Student: The target is an XRE family transcriptional regulator from Enterobacterales.

Target sequence: MEDFNFHAFWNGLNKEDRVAFADKAGVTVGYIRTHLSYARRQPGLKTIRRLHQACTEHGAAVTMEELIRFFE

Starting minibinder: MAEELARRLRELAREAITSPEKRRVFRRTKRRIVRALESGRREGIEDALRKLKVIFASYGPEKGRRAAEIAEEVEGNPAKRRRLRELLRRMQ

The two are predicted to dock like this:
């Protein structure tokens, strides 16, 4: 089973999309860039839910389970 | 030649899009890609092809490379871009 790579997804977005993504997720671009994309901190469930919504709006076919697993 | 493109794209999607939830998201995303390709604008085409590459790269570097090859082949070729648009429109 292939895991979702949030780091690759995030780094593939252009600058405008990164700003919109962060806004949808309720966090800053810097926080995603330096912490979340490297899975250095496990966000709370509310934030993970928002990250999932932002991912799907920006074209990632990821499930909540796969996204949670990225942060484990 | 154009049918080879269709085969490669369908195989890539089958391997990456493995659940009904993923299918729903992919369907929405491909509609956005189709609209961008229909615009004919360089910026829209570049954005559409970037989105295609990013989606598949998120499920592995090999899938990302295959998507990038497709994107590169169609970027400078209007006939192949029309074929990609038609394929995406028809895919479940």

Every structure and binding outcome here is predicted rather than measured.

The first round changes binder lysine 22 to glutamine and tyrosine 59 to phenylalanine. What happens?

Tutor: Neither old residue has assignable contacts, because the starting design cannot be placed reliably on the target. The pair is predicted to bind more weakly, and its placement is also uncertain. The start remains our template, the best design so far, on which each round builds.

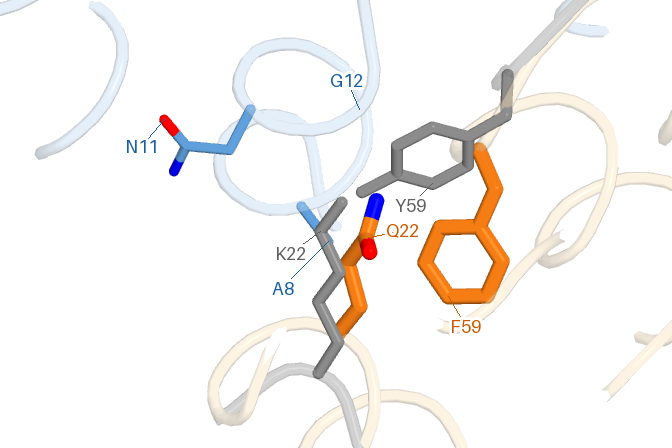
Binder lysine 22 to glutamine and tyrosine 59 to phenylalanine, with the old binder laid onto the new pose, old side chains gray, new ones orange, and target Ala8, Asn11 and Gly12 blue. Only one of the repeated predictions is pictured each time, with dashes for its possible hydrogen bonds; the discussion ignores those that don't recur across predictions.

Student: What about binder lysine 22 to glutamate with threonine 29 to serine?

Tutor: Both sit in helix 2, with no known partners. The result is a predicted loss. Reversing one charge and removing a methyl group leaves the docking unsettled.

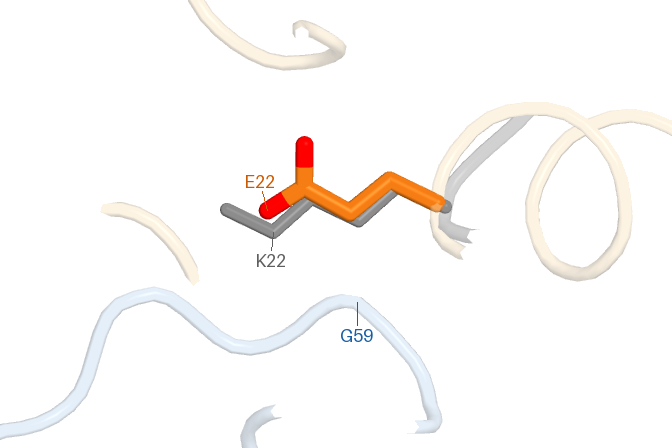
Binder lysine 22 to glutamate near target Gly59, with the old binder overlaid on the new pose.

Student: And binder arginine 32 to glutamine, lysine 51 to glutamate and tyrosine 59 to phenylalanine?

Tutor: These span helices 2 and 3, again without defined contacts. Together they are computed to be unfavorable. No dependable interface emerges, and no single edit can be blamed.

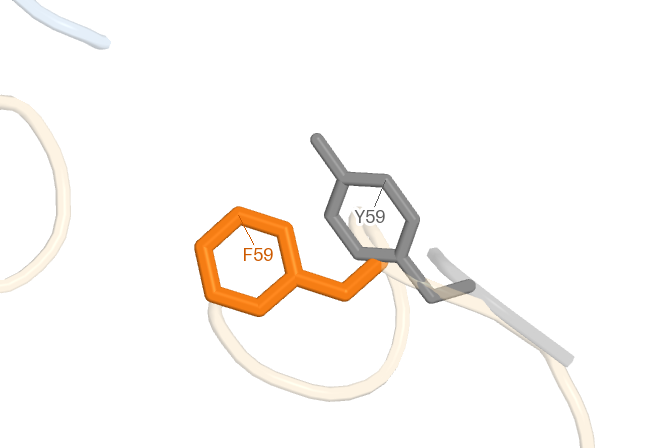
Binder tyrosine 59 to phenylalanine, with the old binder overlaid on the new pose and no target residue close enough to draw.

Student: How does binder glutamate 21 to methionine fare?

Tutor: This helix 2 glutamate has no established partner. Replacing its charge with a flexible hydrophobic chain is predicted to be deleterious, and the placement is too uncertain to say why.

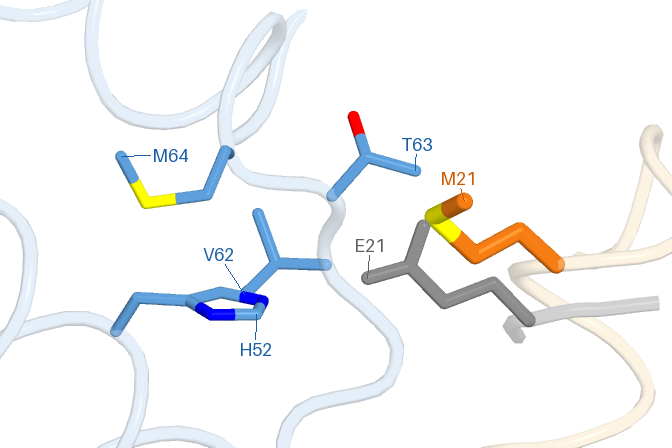
Binder glutamate 21 to methionine, with target His52, Val62, Thr63 and Met64.

Student: What does binder tyrosine 59 to phenylalanine do alone?

Tutor: The tyrosine is in helix 3, its contacts unknown. Without its hydroxyl, the design is predicted to bind more weakly. There is no trustworthy interface to explain that.

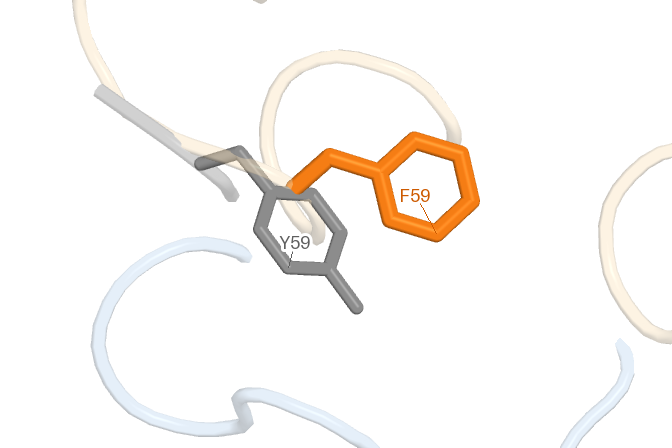
Binder tyrosine 59 to phenylalanine, with the old binder superimposed on the new pose and no target residue within drawing range.

Student: Suppose we change binder glycine 60 to lysine?

Tutor: That loop residue has no assignable contacts either. The edit gives a predicted loss, with docking still unresolved. The loop may need glycine's flexibility, but that is conjecture.

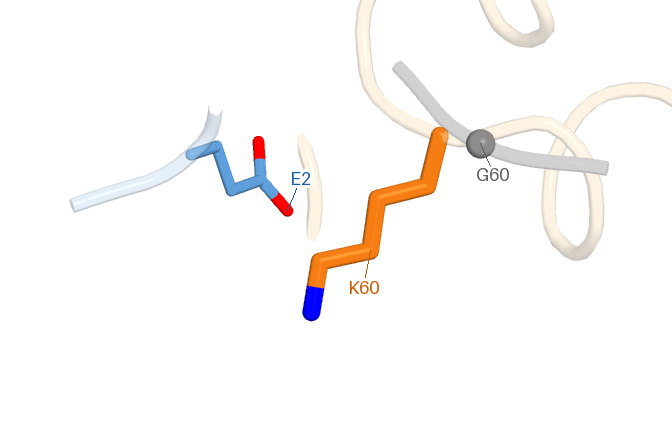
Binder glycine 60 to lysine, with target Glu2.

Student: Next, binder lysine 22 to tryptophan with tyrosine 59 to glutamine?

Tutor: Both old residues lack defined partners, and the combination is computed to be unfavorable. A bulky ring at one site and a neutral amide at the other produce no clear binding mode.

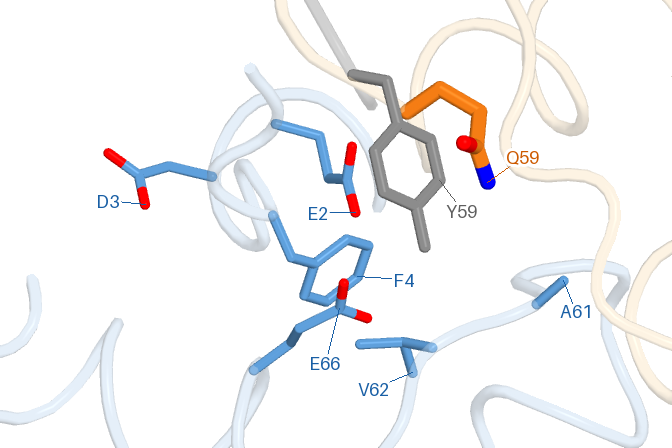
Binder tyrosine 59 to glutamine, with target Phe4, Ala61 and Glu66 among the residues shown.

Student: And binder arginine 50 to lysine?

Tutor: What this helix 3 arginine touches is uncertain. The edit keeps the positive charge and is predicted to be deleterious. No reliable contacts explain it, and the template is still the starting design.

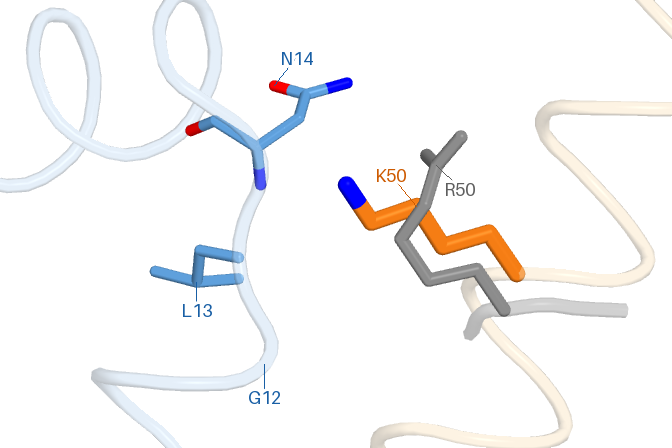
Binder arginine 50 to lysine, with target Gly12, Leu13 and Asn14.

Student: What about binder tyrosine 59 to arginine?

Tutor: The tyrosine, as before, has no assignable partner. This design is predicted to bind more tightly and becomes the template. It now has a defined position, with binder Arg59 resting against target Phe4, hydrogen bonding to the backbone of target Ala61 and forming a salt bridge with target Glu66. Arginine probably fits because it combines a long packing surface with a positive, hydrogen-donating tip, which tyrosine, phenylalanine and glutamine cannot match.

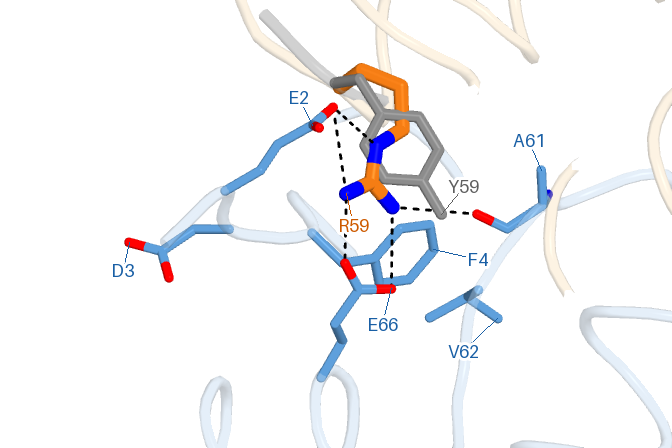
Binder tyrosine 59 to arginine, with target residues including Phe4, Ala61 and Glu66.

Student: On that template, what does binder glutamate 21 to arginine do?

Tutor: The glutamate lies against target Thr63. The edit brings a large predicted loss, and the docking becomes uncertain again. A positive charge may be unwelcome beside binder Lys22, though the old contact alone does not explain it.

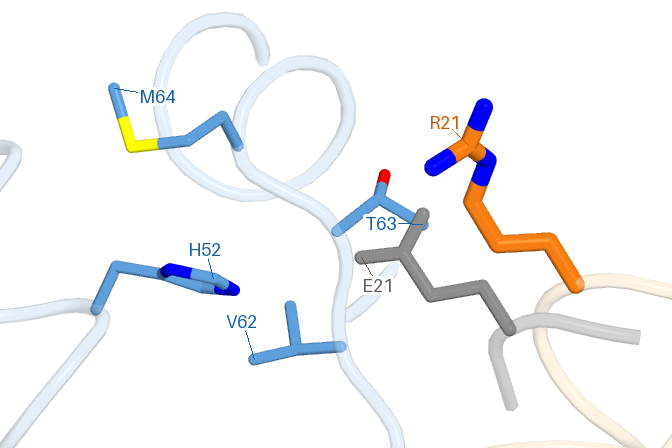
Binder glutamate 21 to arginine, with target His52, Val62, Thr63 and Met64.

Student: And binder glutamate 21 to phenylalanine?

Tutor: Starting from the same contact with target Thr63, this is predicted to be neutral. The ring touches target His52 as well as Thr63, to no evident advantage. A negative charge therefore seems unnecessary here, but the template keeps Glu21.

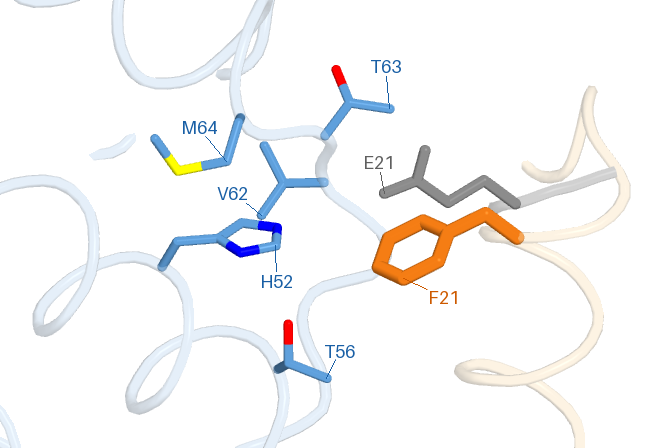
Binder glutamate 21 to phenylalanine, with target residues including His52, Thr56 and Thr63.

Student: How about binder arginine 32 to leucine?

Tutor: The arginine hydrogen bonds to the backbone of target Glu57. Predicted binding is about unchanged, so the template stays. Leucine only grazes target Glu57 and Gly59, and binder Arg28 loses its hydrogen bond to the backbone of target Thr56. Meanwhile binder Ile55 settles against target Gly59, perhaps compensating.

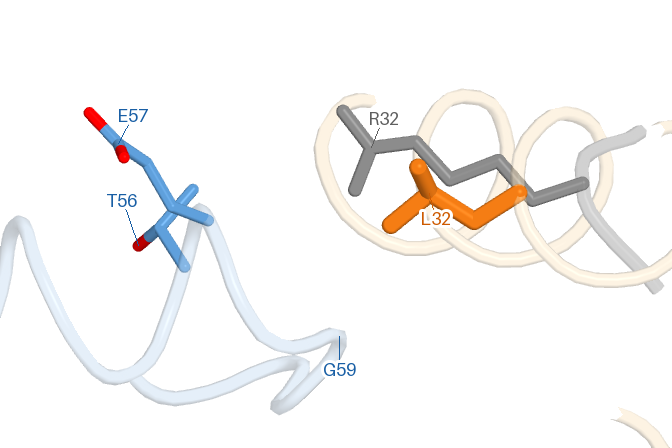
Binder arginine 32 to leucine, with target Thr56, Glu57 and Gly59.

Student: What follows from binder lysine 22 to glutamine with arginine 59 to methionine?

Tutor: Both old residues contact target Ala61 and form salt bridges with target Glu66, while the arginine also meets target Phe4. The design is predicted to bind far more weakly and loses its defined placement. Removing both positive partners of Glu66 is the likely cause, though their contributions cannot be separated.

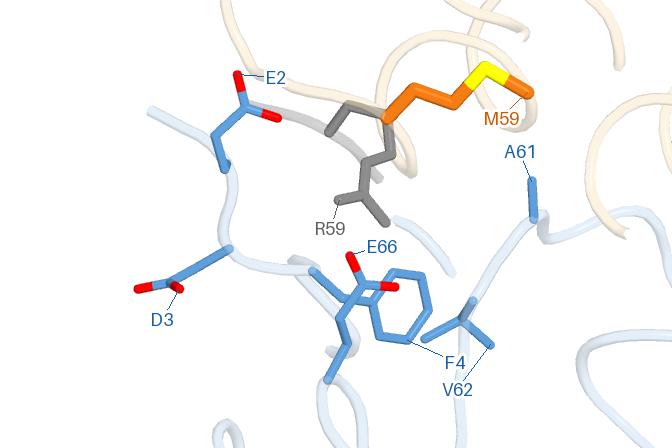
Binder arginine 59 to methionine, with target residues including Phe4, Ala61 and Glu66.

Student: And binder lysine 22 to arginine with arginine 32 to lysine?

Tutor: Lys22 contacts target Ala61 and Glu66, and Arg32 bonds to the backbone of target Glu57. The exchange is computed to be strongly unfavorable, with no reliable docking left. Since the charges are preserved, reach or hydrogen-bond geometry probably matters at one or both sites.

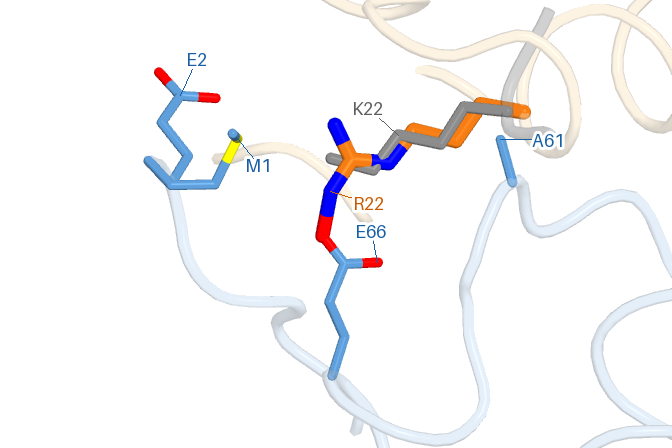
Binder lysine 22 to arginine, with target Met1, Glu2, Ala61 and Glu66.

Student: What about binder valine 54 to alanine?

Tutor: This helix 3 valine sits against target Phe9 and Gly12. The edit gives a large predicted gain and joins the template. Alanine keeps both contacts. Binder Lys51 gains a salt bridge with target Asp17, and binder Ile55 meets target Gly59. Binder Asp47 hydrogen bonds to target Asn14 and no longer lies close to the like charge of target Asp17, although binder Arg28 loses its bond to target Thr56. The smaller side chain probably lets the helix seat better, helping its neighbors find partners.

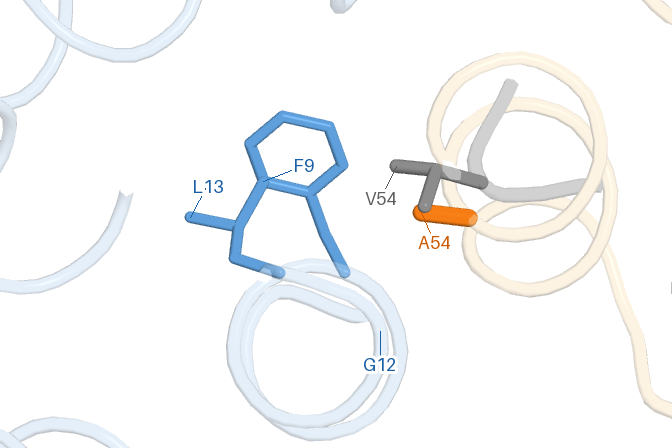
Binder valine 54 to alanine, with target Phe9, Gly12 and Leu13.

Student: Next come binder arginine 10 to alanine, valine 25 to isoleucine and arginine 85 to alanine. How do they fare?

Tutor: The arginines, in helices 1 and 5, make no persistent target contact, while Val25 in helix 2 touches target Thr56 and Ala61. The set is predicted to be beneficial, and all three carry forward. Ile25 keeps the same partners, and the alanines gain none. Isoleucine may fill the space better, or alanine may support the helices, but this round isolates neither effect.

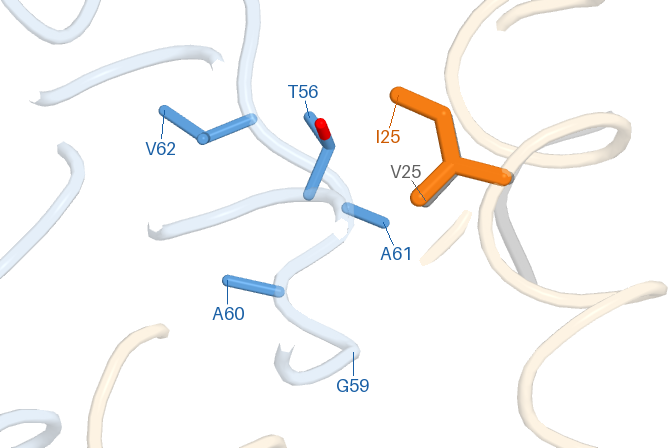
Binder valine 25 to isoleucine, with target residues including Thr56, Gly59 and Ala61.

Student: And binder glutamate 62 to arginine with glutamate 86 to arginine?

Tutor: These lie in helices 4 and 5, and neither consistently touches the target. The pair is predicted to bind more tightly, making a new template. The arginines find no steady partners either, though binder Lys51 now rests on target Leu13. Added positive charge could suit this acidic site at a distance, but direct contacts do not explain the gain.

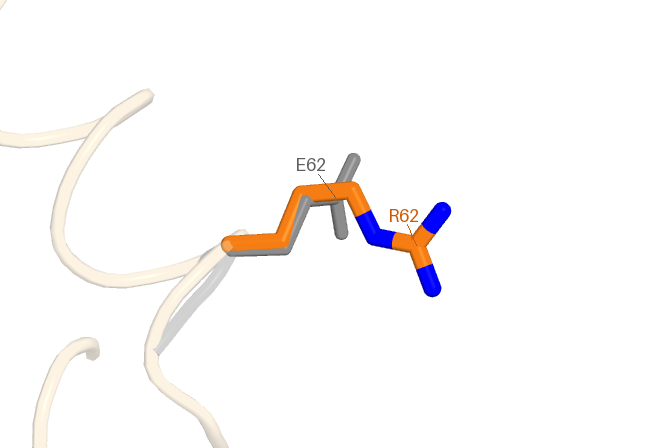
Binder glutamate 62 to arginine, with no target residue near enough to show.

Student: What does binder aspartate 47 to asparagine do?

Tutor: In the current template, this helix 3 aspartate only brushes target Asn14. The edit makes little predicted difference and is not kept. Asparagine hydrogen bonds to Asn14, and binder Lys51 gains a hydrogen bond to the backbone of target His58. These may merely replace bonds to water.

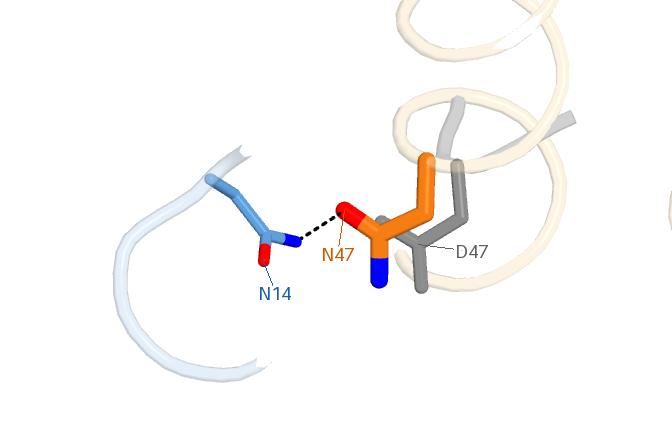
Binder aspartate 47 to asparagine, with target Asn14.

Student: And binder lysine 22 to isoleucine?

Tutor: The lysine now runs along target Ala61, Val62, Thr63 and Glu66, forming a salt bridge with that glutamate. The edit is predicted to be strongly deleterious. Isoleucine retains only the Ala61 and Thr63 contacts, while binder Lys51 comes off target Leu13 and binder Arg59 comes off target Phe4. Lysine's length and charge seem to help hold the wider interface in place, so it stays.

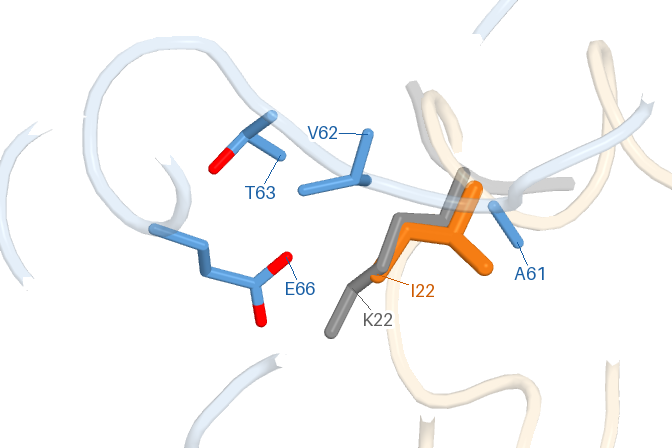
Binder lysine 22 to isoleucine, with target Ala61, Val62, Thr63 and Glu66.

Student: Which design is best overall?

Tutor: The one carrying arginine 10 to alanine, valine 25 to isoleucine, valine 54 to alanine, tyrosine 59 to arginine, glutamate 62 to arginine, arginine 85 to alanine and glutamate 86 to arginine. It is predicted to bind far more tightly than the start, with a confidently modelled interface.

Final sequence: MAEELARRLAELAREAITSPEKRRIFRRTKRRIVRALESGRREGIEDALRKLKAIFASRGPRKGRRAAEIAEEVEGNPAKRRRLARLLRRMQ

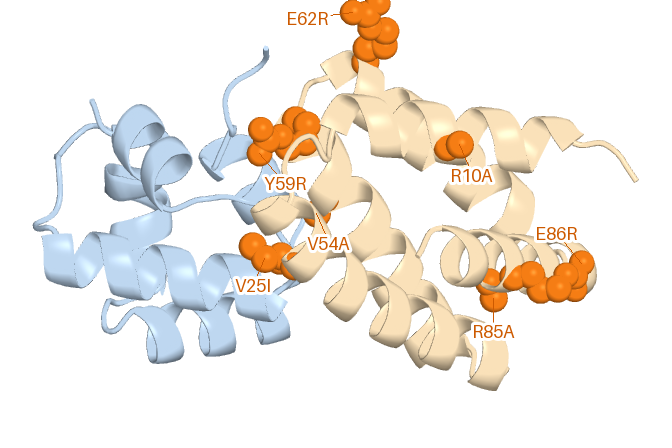
The whole final complex, with the target pale blue, the binder pale orange and side chains that differ from the start as orange spheres.

Student: So what does this target want from a binder?

Tutor: The predictions favor long, positive side chains around target Glu66: lysine at binder position 22, and arginine at 59, which also engages target Phe4 and the Ala61 backbone. They favor a small residue at binder position 54, facing target Phe9 and Gly12, with binder Lys51 paired to target Asp17.

Around these, binder Ile25 covers target Thr56 and Ala61, and binder Arg28, Thr29 and Arg32 hydrogen bond to the target backbone at Thr56, Gly59 and Glu57, respectively. Binder Ser58 lies against target Phe4 and Phe9, and binder Lys63 pairs with target Glu2. Isoleucine at 25 and the edits away from the interface are favored only as combinations.

On the binder, phenylalanine at 21, leucine at 32 and asparagine at 47 appear tolerated. The predictions argue against arginine at 21, valine's extra bulk at 54, stripping target Glu66 of its charged partners, and treating lysine and arginine as interchangeable.